Designing a minibinder against PTS sugar transporter subunit IIB

The target was PTS sugar transporter subunit IIB from Traorella, or possibly one domain of it.

Target sequence: MINVVLVCNAGMSTSLLKARMNELGEGKYSVEAYSEQEYVKHTENADVILVGPQVRYLIDNIKAKTGNKIPVESIDPLAYGRMNATKILEQVDTIVGKK

Starting binder sequence: SLPPEEFLKEFDKHPATAEGIIFYGPMVHHYGDKDPKVLEKILDIYERAAERVVKSGDKEGIYYLTAILEELAENHPKYRERIERIIKILNQ

Predicted complex (target, then binder):
């Protein structure tokens, strides 16, 4: 199982994407979403951290707080806007495959 | 989750920018795919947004809104002609 942490605004768009990614992933991925204020407590077992387009300025901070031990990338903005969970999961697979 | 009426009110306030277009995309699909009357109101809002994006010269906004509209047209063939008219606004 691949543990995916989304760092996003805690909004309906993020909740919809999380639900769709978990549904399409069919148990291969565990996707959890956290706000800027909450994510730090939930990153210890993350295989990848994806950052919502609106909060991509957090990427350097997230890398620092996780000791650069976990891959951190911005979600592809077009995939986010289209709610294309398949494309976002492909982004996850690519990141995990680079290890 | 928001009732459709509250979603439409908030969505109508979004800036006509690439960031706003991207941010609201998932909600547009969620509400618009469920109810044609809501989709029609979403398209009214997008038509006004398209005019503002073009006036502001936001080339990324034009790109992302075109891509989202093309997907909506694929998912909702009944509205393709309406959607293509909005895309023509963006491509001027």
């Amino acid at each position: 199982m691949i543990n995916v942490v989304l760092v996003c605004n805690a909004g309906m768009s993020t909740s919809l994407l999380k639900a769709r990614m978990n549904e399409l992933g069919e148990g291969k991925y565990s996707v959890e979403a956290y706000s800027e204020q909450e994510y730090v407590k939930h990153t210890e077992n993350a295989d990848v951290i994806l950052v919502g387009p609106q909060v991509r300025y957090l990427i350097d901070n997230i890398k620092a707080k996780t000791g650069n031990k976990i891959p951190v990338e911005s979600i592809d903005p077009l995939a986010y806007g289209r709610m294309n969970a398949t494309k976002i999961l492909e982004q996850v697979d690519t990141i995990v495959g680079k290890k | 989750s928001l009732p459709p009426e509250e979603f439409l009110k908030e969505f109508d306030k979004h800036p006509a920018t690439a960031e706003g277009i991207i941010f609201y995309g998932p909600m547009v699909h969620h509400y618009g795919d469920k109810d044609p009357k809501v989709l029609e109101k979403i398209l009214d809002i997008y038509e006004r947004a398209a005019e503002r994006v073009v006036k502001s010269g936001d080339k990324e906004g034009i790109y992302y809104l075109t891509a989202i509209l093309e997907e909506l047209a694929e998912n909702h063939p009944k509205y393709r002609e309406r959607i293509e008219r909005i895309i023509k606004i963006l491509n001027q």

All structures and outcomes described here were predicted by computation, and none was checked by experiment.

Step 1. P26->F replaced a proline in binder helix 2 that lay against target S13, Y80, G81 and M83. The modelled interaction got weaker, and the starting design remained the current lead. The variant could not be placed reliably on the target, perhaps because a phenyl ring was too large for the space that held the compact proline.

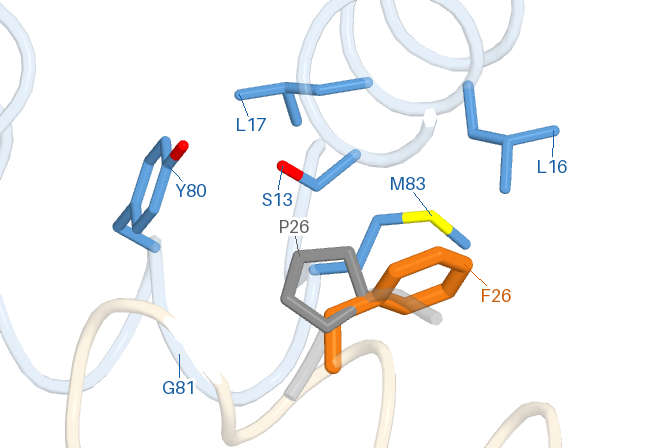
P26->F beside target S13, L16, L17, Y80, G81 and M83, with the old side chain gray, the new one orange and target residues blue. Only one of the repeated predictions is pictured each time, with dashes for its possible hydrogen bonds; a bond that most other predictions lack is treated as absent in the text.

Step 2. Y64->W enlarged an aromatic residue in binder helix 4 that rested on target P77 and L78. This weakened the modelled interaction, so tyrosine stayed. No dependable binding arrangement emerged. Aromatic rings often stack well on proline, but the broader indole may have fitted this patch poorly.

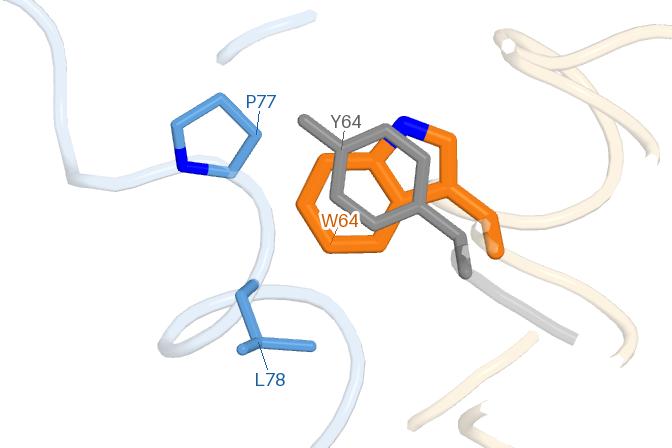
Y64->W with target P77 and L78.

Step 3. H29->K changed a histidine in binder helix 2 that leaned on target R82. The modelled interaction became much stronger, and the variant became the current lead. K29 lay against target M83, while binder I22 gained contact with target G81 and binder E19 lost its salt bridge to target R56. Lysine's flexible hydrocarbon stem may have suited the methionine better than a rigid ring suited the arginine.

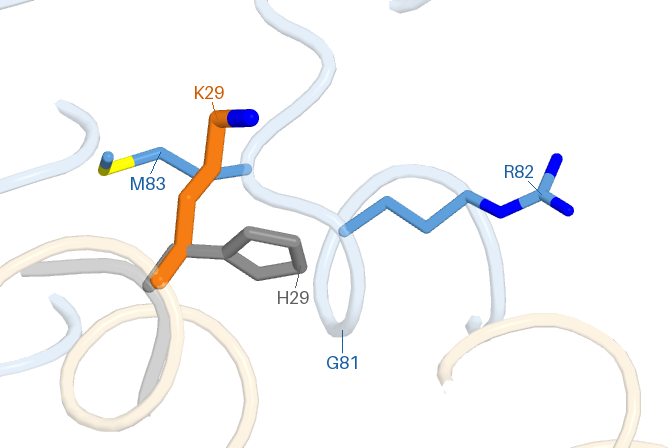
H29->K with target G81, R82 and M83.

Step 4. G25->H added a side chain in binder helix 2 where glycine had only grazed target G81. The result was a much weaker modelled interaction, and glycine was retained. The binder's placement became uncertain. Two glycines allow backbones to approach closely, so an imidazole ring probably obstructed that approach.

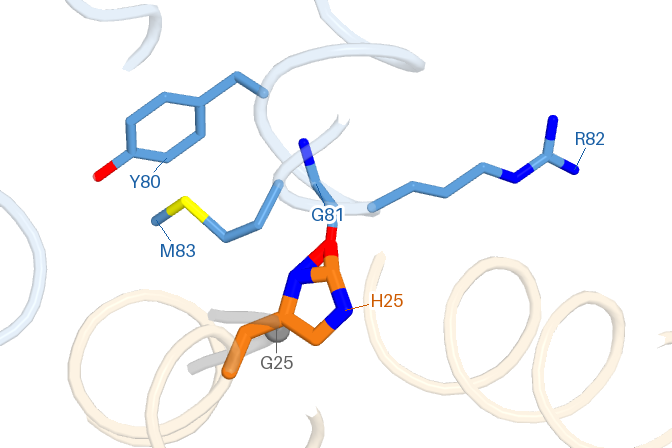
G25->H near target Y80, G81, R82 and M83.

Step 5. I68->V shortened an isoleucine in binder helix 4 that covered target G81. The modelled interaction weakened sharply, and the edit was dropped. Valine scarcely reached G81, binder I22 lost its own contact with that glycine, and binder Y63 came away from target L78. Because glycine offers no side chain, the binder probably had to supply all the reach at this spot.

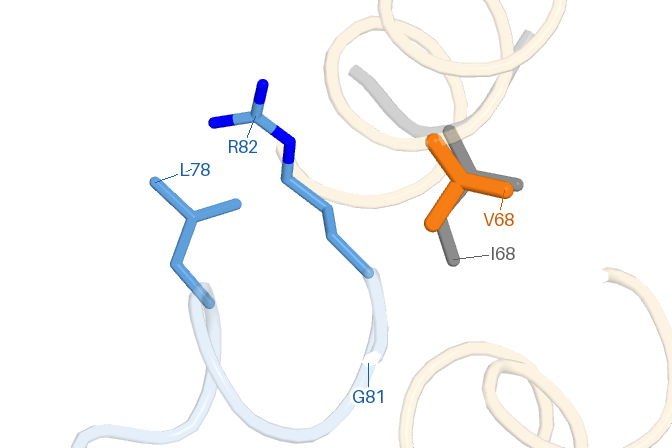
I68->V with target L78, G81 and R82.

Step 6. K29->F put an aromatic ring in place of the binder's helix 2 lysine, which touched target M83. Lysine stayed, because the modelled interaction got far weaker. F29 lay on target R82, as histidine had. Binder H30 lost contact with target M12, and a backbone hydrogen bond between binder A67 and target R82 disappeared. The behaviour of both rings suggested that a flexible chain directed toward M83 fitted better.

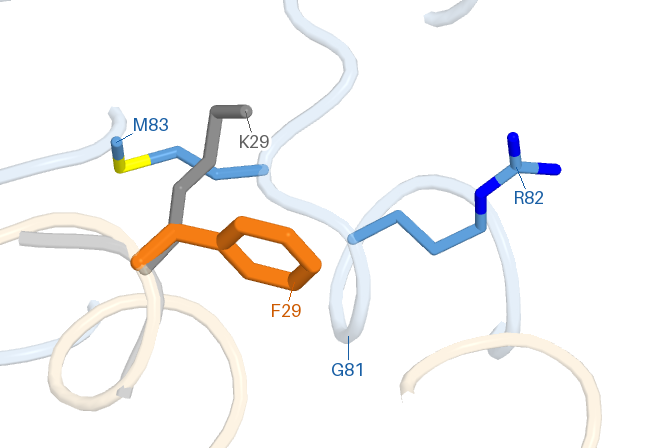
K29->F beside target G81, R82 and M83.

Step 7. P26->N introduced an amide where the binder's helix 2 proline met target S13, Y80, G81 and M83. A large loss in modelled interaction strength followed, leaving the current lead unchanged. The complex had no reliable geometry. Burying an amide against tyrosine and methionine may have cost hydrogen bonds to water without replacing them.

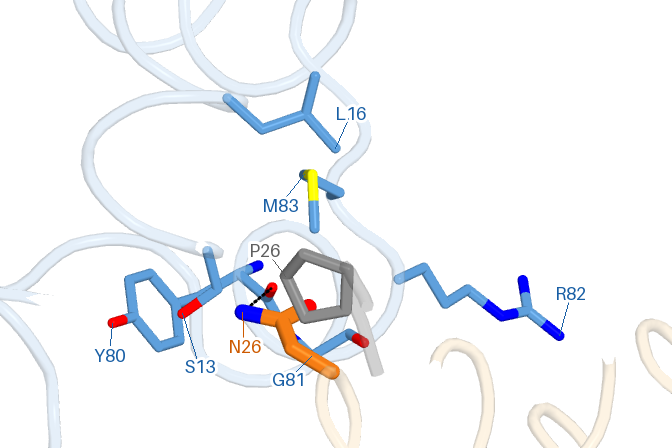
P26->N among target S13, L16, Y80, G81, R82 and M83.

Step 8. A67->L enlarged an alanine in binder helix 4 that touched target L78 and made a backbone hydrogen bond to target R82. The modelled interaction was much weaker, and the edit was discarded. No trustworthy contacts could be assigned. With the helix backbone already so near the target, there was probably little room for leucine.

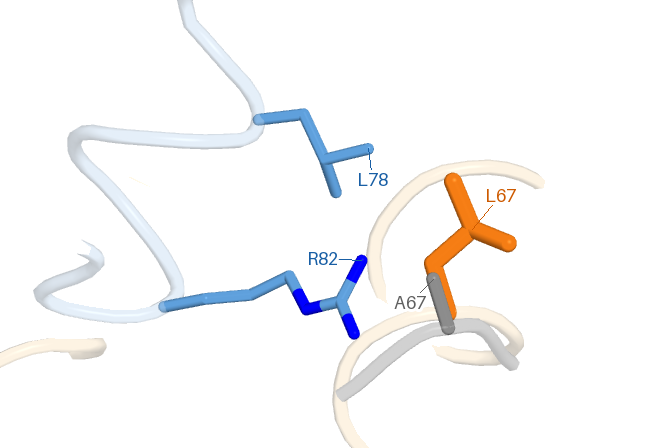
A67->L with target L78 and R82.

Step 9. I22->W exchanged a binder helix 2 isoleucine nestled among target P53, P77, Y80 and G81. This greatly weakened the modelled interaction, so isoleucine remained. The prediction did not settle on a convincing complex. Although tryptophan is also hydrophobic, its wide, flat ring probably overfilled the site.

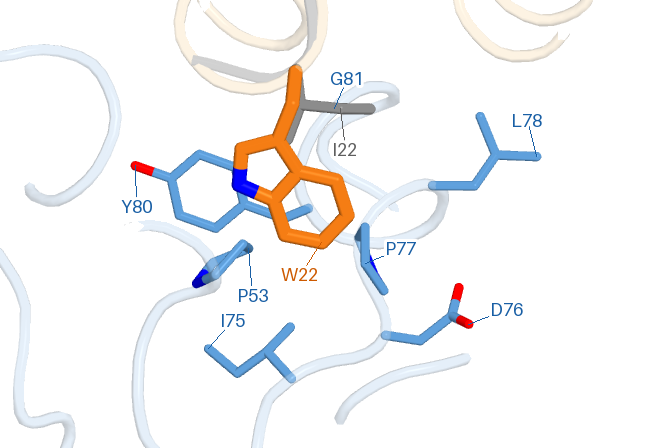
I22->W, overlaid on the earlier design's pose, with target P53, I75, D76, P77, L78, Y80 and G81.

Step 10. P26->S placed a small polar residue where the binder's proline contacted target S13, Y80, G81 and M83. The modelled interaction got far weaker, and proline was kept. How the variant would sit on the target was unclear. Taken with phenylalanine and asparagine, serine suggested that small size was not enough, and that proline's nonpolar ring or its effect on the shape of helix 2 mattered.

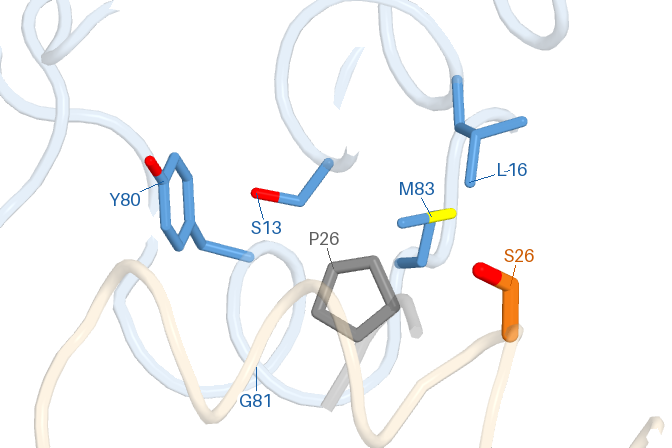
P26->S among target S13, L16, Y80, G81 and M83.

Step 11. P15->V altered a binder loop residue that had no consistent contact with the target. The modelled interaction got stronger, and V15 joined K29 in the current lead. Valine made no lasting target contact either, so the contacts did not explain the gain. An indirect effect on the loop before helix 2 was one possibility.

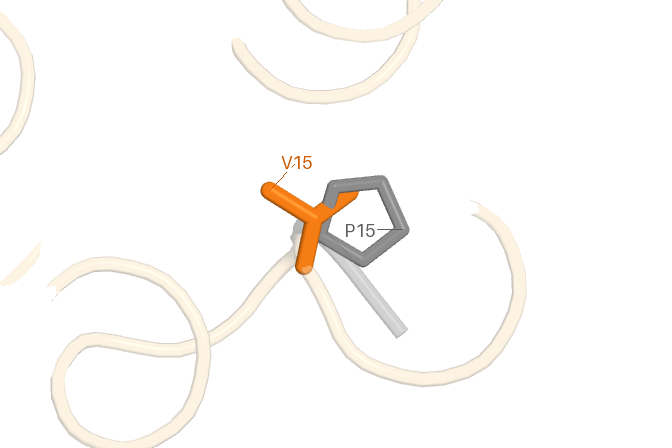
P15->V, with no target residue near enough to be drawn.

Step 12. M27->E brought a negative charge to a binder helix 2 position that lay against target M12 and S13. The modelled interaction lost much of its strength, and the edit was set aside. Glutamate still touched M12 and formed a hydrogen bond to S13. That bond probably could not repay the cost of partly burying a carboxylate beside the target's methionine.

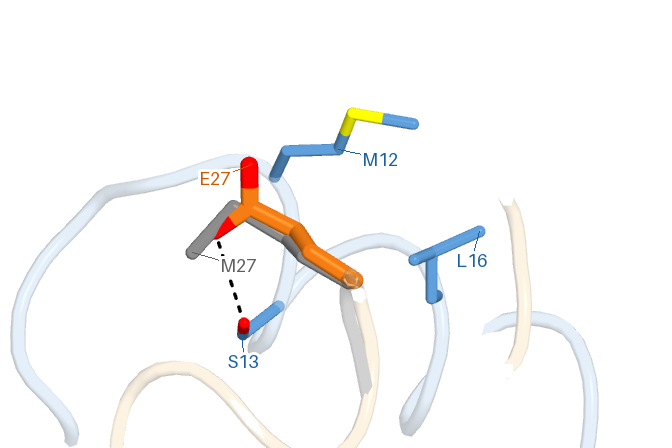
M27->E with target M12, S13 and L16.

Step 13. Y64->V removed the binder's helix 4 aromatic ring that, in the current lead, rested on target P77. The outcome was a far weaker modelled interaction, so tyrosine stayed. Valine merely brushed target L78. Binder E19 also lost its backbone hydrogen bond to target Q54, and binder I22 parted from target G81. Valine seemed too short to reach P77, which may have loosened helix 2 on the target as well.

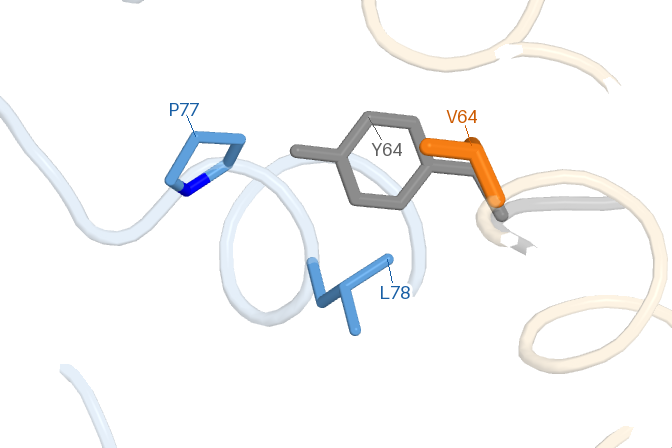
Y64->V beside target P77 and L78.

Step 14. I22->T put a smaller, more polar side chain where the binder's helix 2 isoleucine met target P53, P77, Y80 and G81. The modelled interaction weakened, and the current lead stood. Threonine kept only P77. The backbone hydrogen bond between binder E19 and target Q54 was lost, as was the salt bridge between binder E71 and target R82. Threonine apparently underfilled a hydrophobic site that tryptophan had crowded.

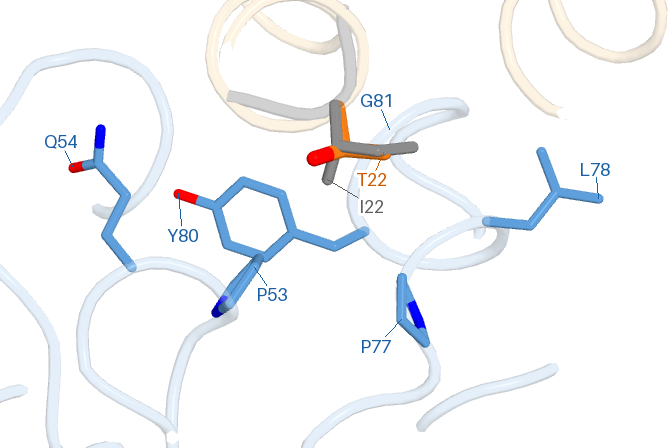
I22->T among target P53, Q54, P77, L78, Y80 and G81.

Step 15. F23->D replaced a binder helix 2 phenylalanine that leaned on target Q54 and made a backbone hydrogen bond to target S13. This strengthened the modelled interaction, and D23 was carried forward with V15 and K29. Aspartate preserved those contacts and added a hydrogen bond to Q54. Binder P26 also reached target L16, although binder E19 lost its backbone bond to Q54. The glutamine's amide probably favored a polar partner over a phenyl ring.

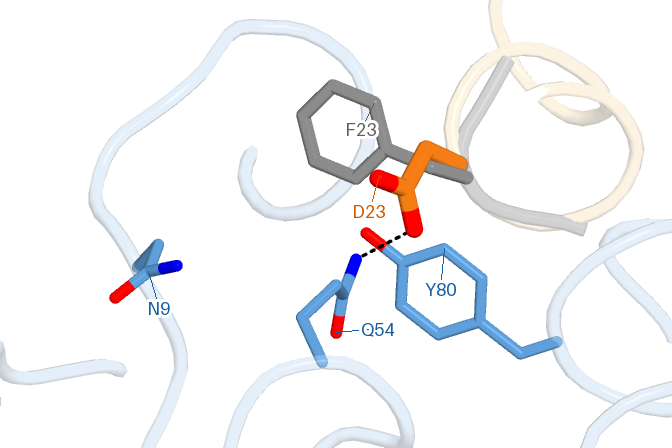
F23->D with target N9, Q54 and Y80.

Step 16. D23->N removed the charge from that binder aspartate, which was hydrogen-bonded to target Q54 and, through the backbone, to target S13. The modelled interaction was essentially unchanged, so the current lead kept aspartate. Asparagine made the same contacts, and binder K29 gained a hydrogen bond to the backbone of target R82. Hydrogen bonding therefore seemed to matter more than charge at position 23.

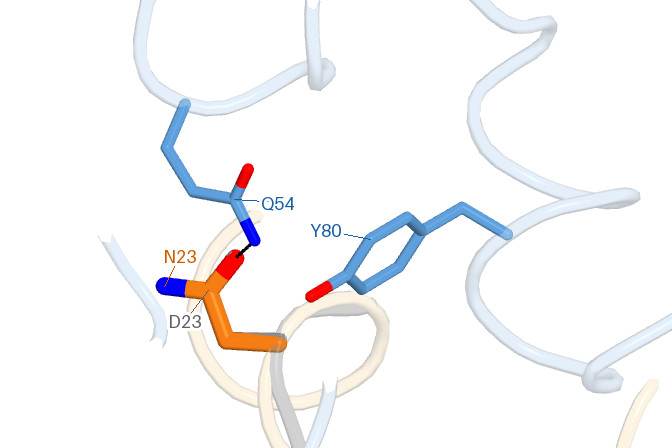
D23->N beside target Q54 and Y80.

Step 17. E71->A trimmed a binder helix 4 glutamate that lay along target R82 and formed a salt bridge with it. The modelled interaction became weaker, and glutamate was retained. Alanine still touched R82 but could not pair with its charge, which was the likeliest cause. Binder S1 also lost contact with target M12, and binder I22 with target G81.

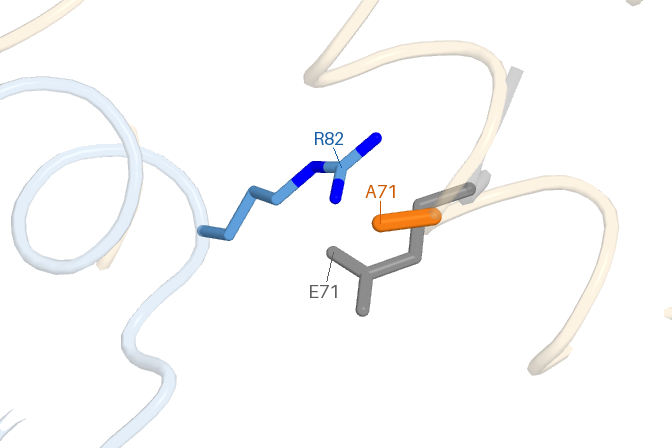
E71->A with target R82.

Step 18. Y64->W was tried again, now in a binder carrying V15, D23 and K29, whose helix 4 tyrosine sat on target P77. The modelled interaction came out much weaker, and the edit was not kept. This time tryptophan lay on target P77 and L78, and binder I68 gained contact with target R82. These added contacts did not account for the loss, and showed that touching more of the target need not improve a prediction.

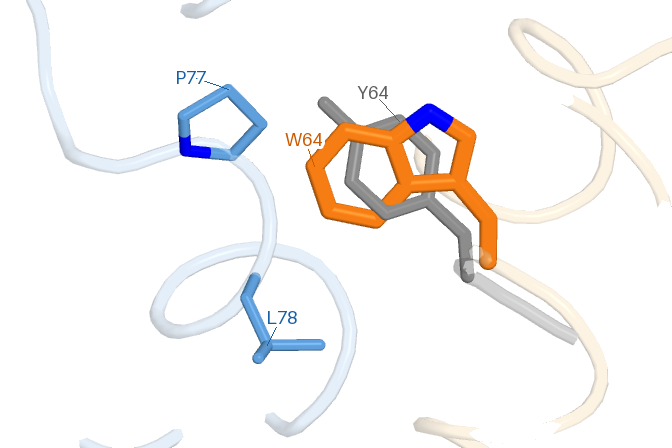
Y64->W alongside target P77 and L78.

Step 19. M27->T shortened the binder's helix 2 methionine that rested against target M12 and S13. The modelled interaction weakened greatly, so methionine remained. Threonine kept contact with M12 and hydrogen-bonded to S13, including its backbone. As with glutamate, polar bonds appeared to be a poor substitute for a long, adaptable nonpolar side chain.

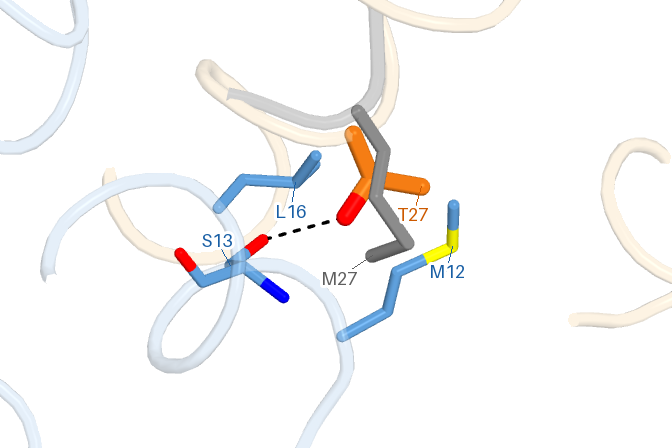
M27->T with target M12, S13 and L16.

The best design overall carried P15->V/F23->D/H29->K. Its modelled interaction was much stronger than that of the starting design, and its interface was predicted with confidence.

Final binder sequence: SLPPEEFLKEFDKHVATAEGIIDYGPMVKHYGDKDPKVLEKILDIYERAAERVVKSGDKEGIYYLTAILEELAENHPKYRERIERIIKILNQ

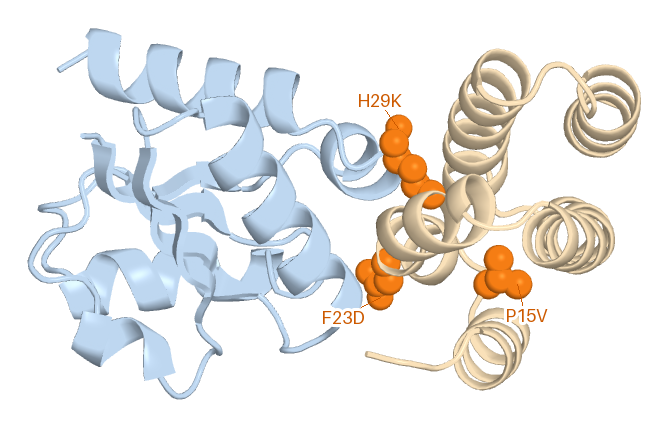
The whole final complex, with the target pale blue, the binder pale orange and the side chains that differ from the start as orange spheres.

Against this target, the predictions favored a close fit by binder helices 2 and 4. On helix 2, that meant a medium-sized hydrophobic I22 against target P53, P77, Y80 and G81, a compact P26 among target S13, L16, Y80, G81 and M83, and a nonpolar M27 on target M12 and S13. On helix 4, it meant tyrosine at 64 over target P77, and the full length of I68 to reach target G81. Binder G25 and A67 did better left small.

Around that core, the predictions favored a short hydrogen-bonding residue, aspartate or asparagine, at binder position 23 for target Q54, a flexible lysine at 29 beside target M83, and an acidic residue at 71 for target R82. Valine at binder loop position 15 also helped, for reasons the contacts left open.

The changes to avoid in the binder, according to the same predictions, were extra bulk at 22, 25, 26, 64 or 67, shorter side chains at 22, 64, 68 or 71, aromatic rings at 29, and polar replacements at 22, 26 or 27, even where they offered a new hydrogen bond.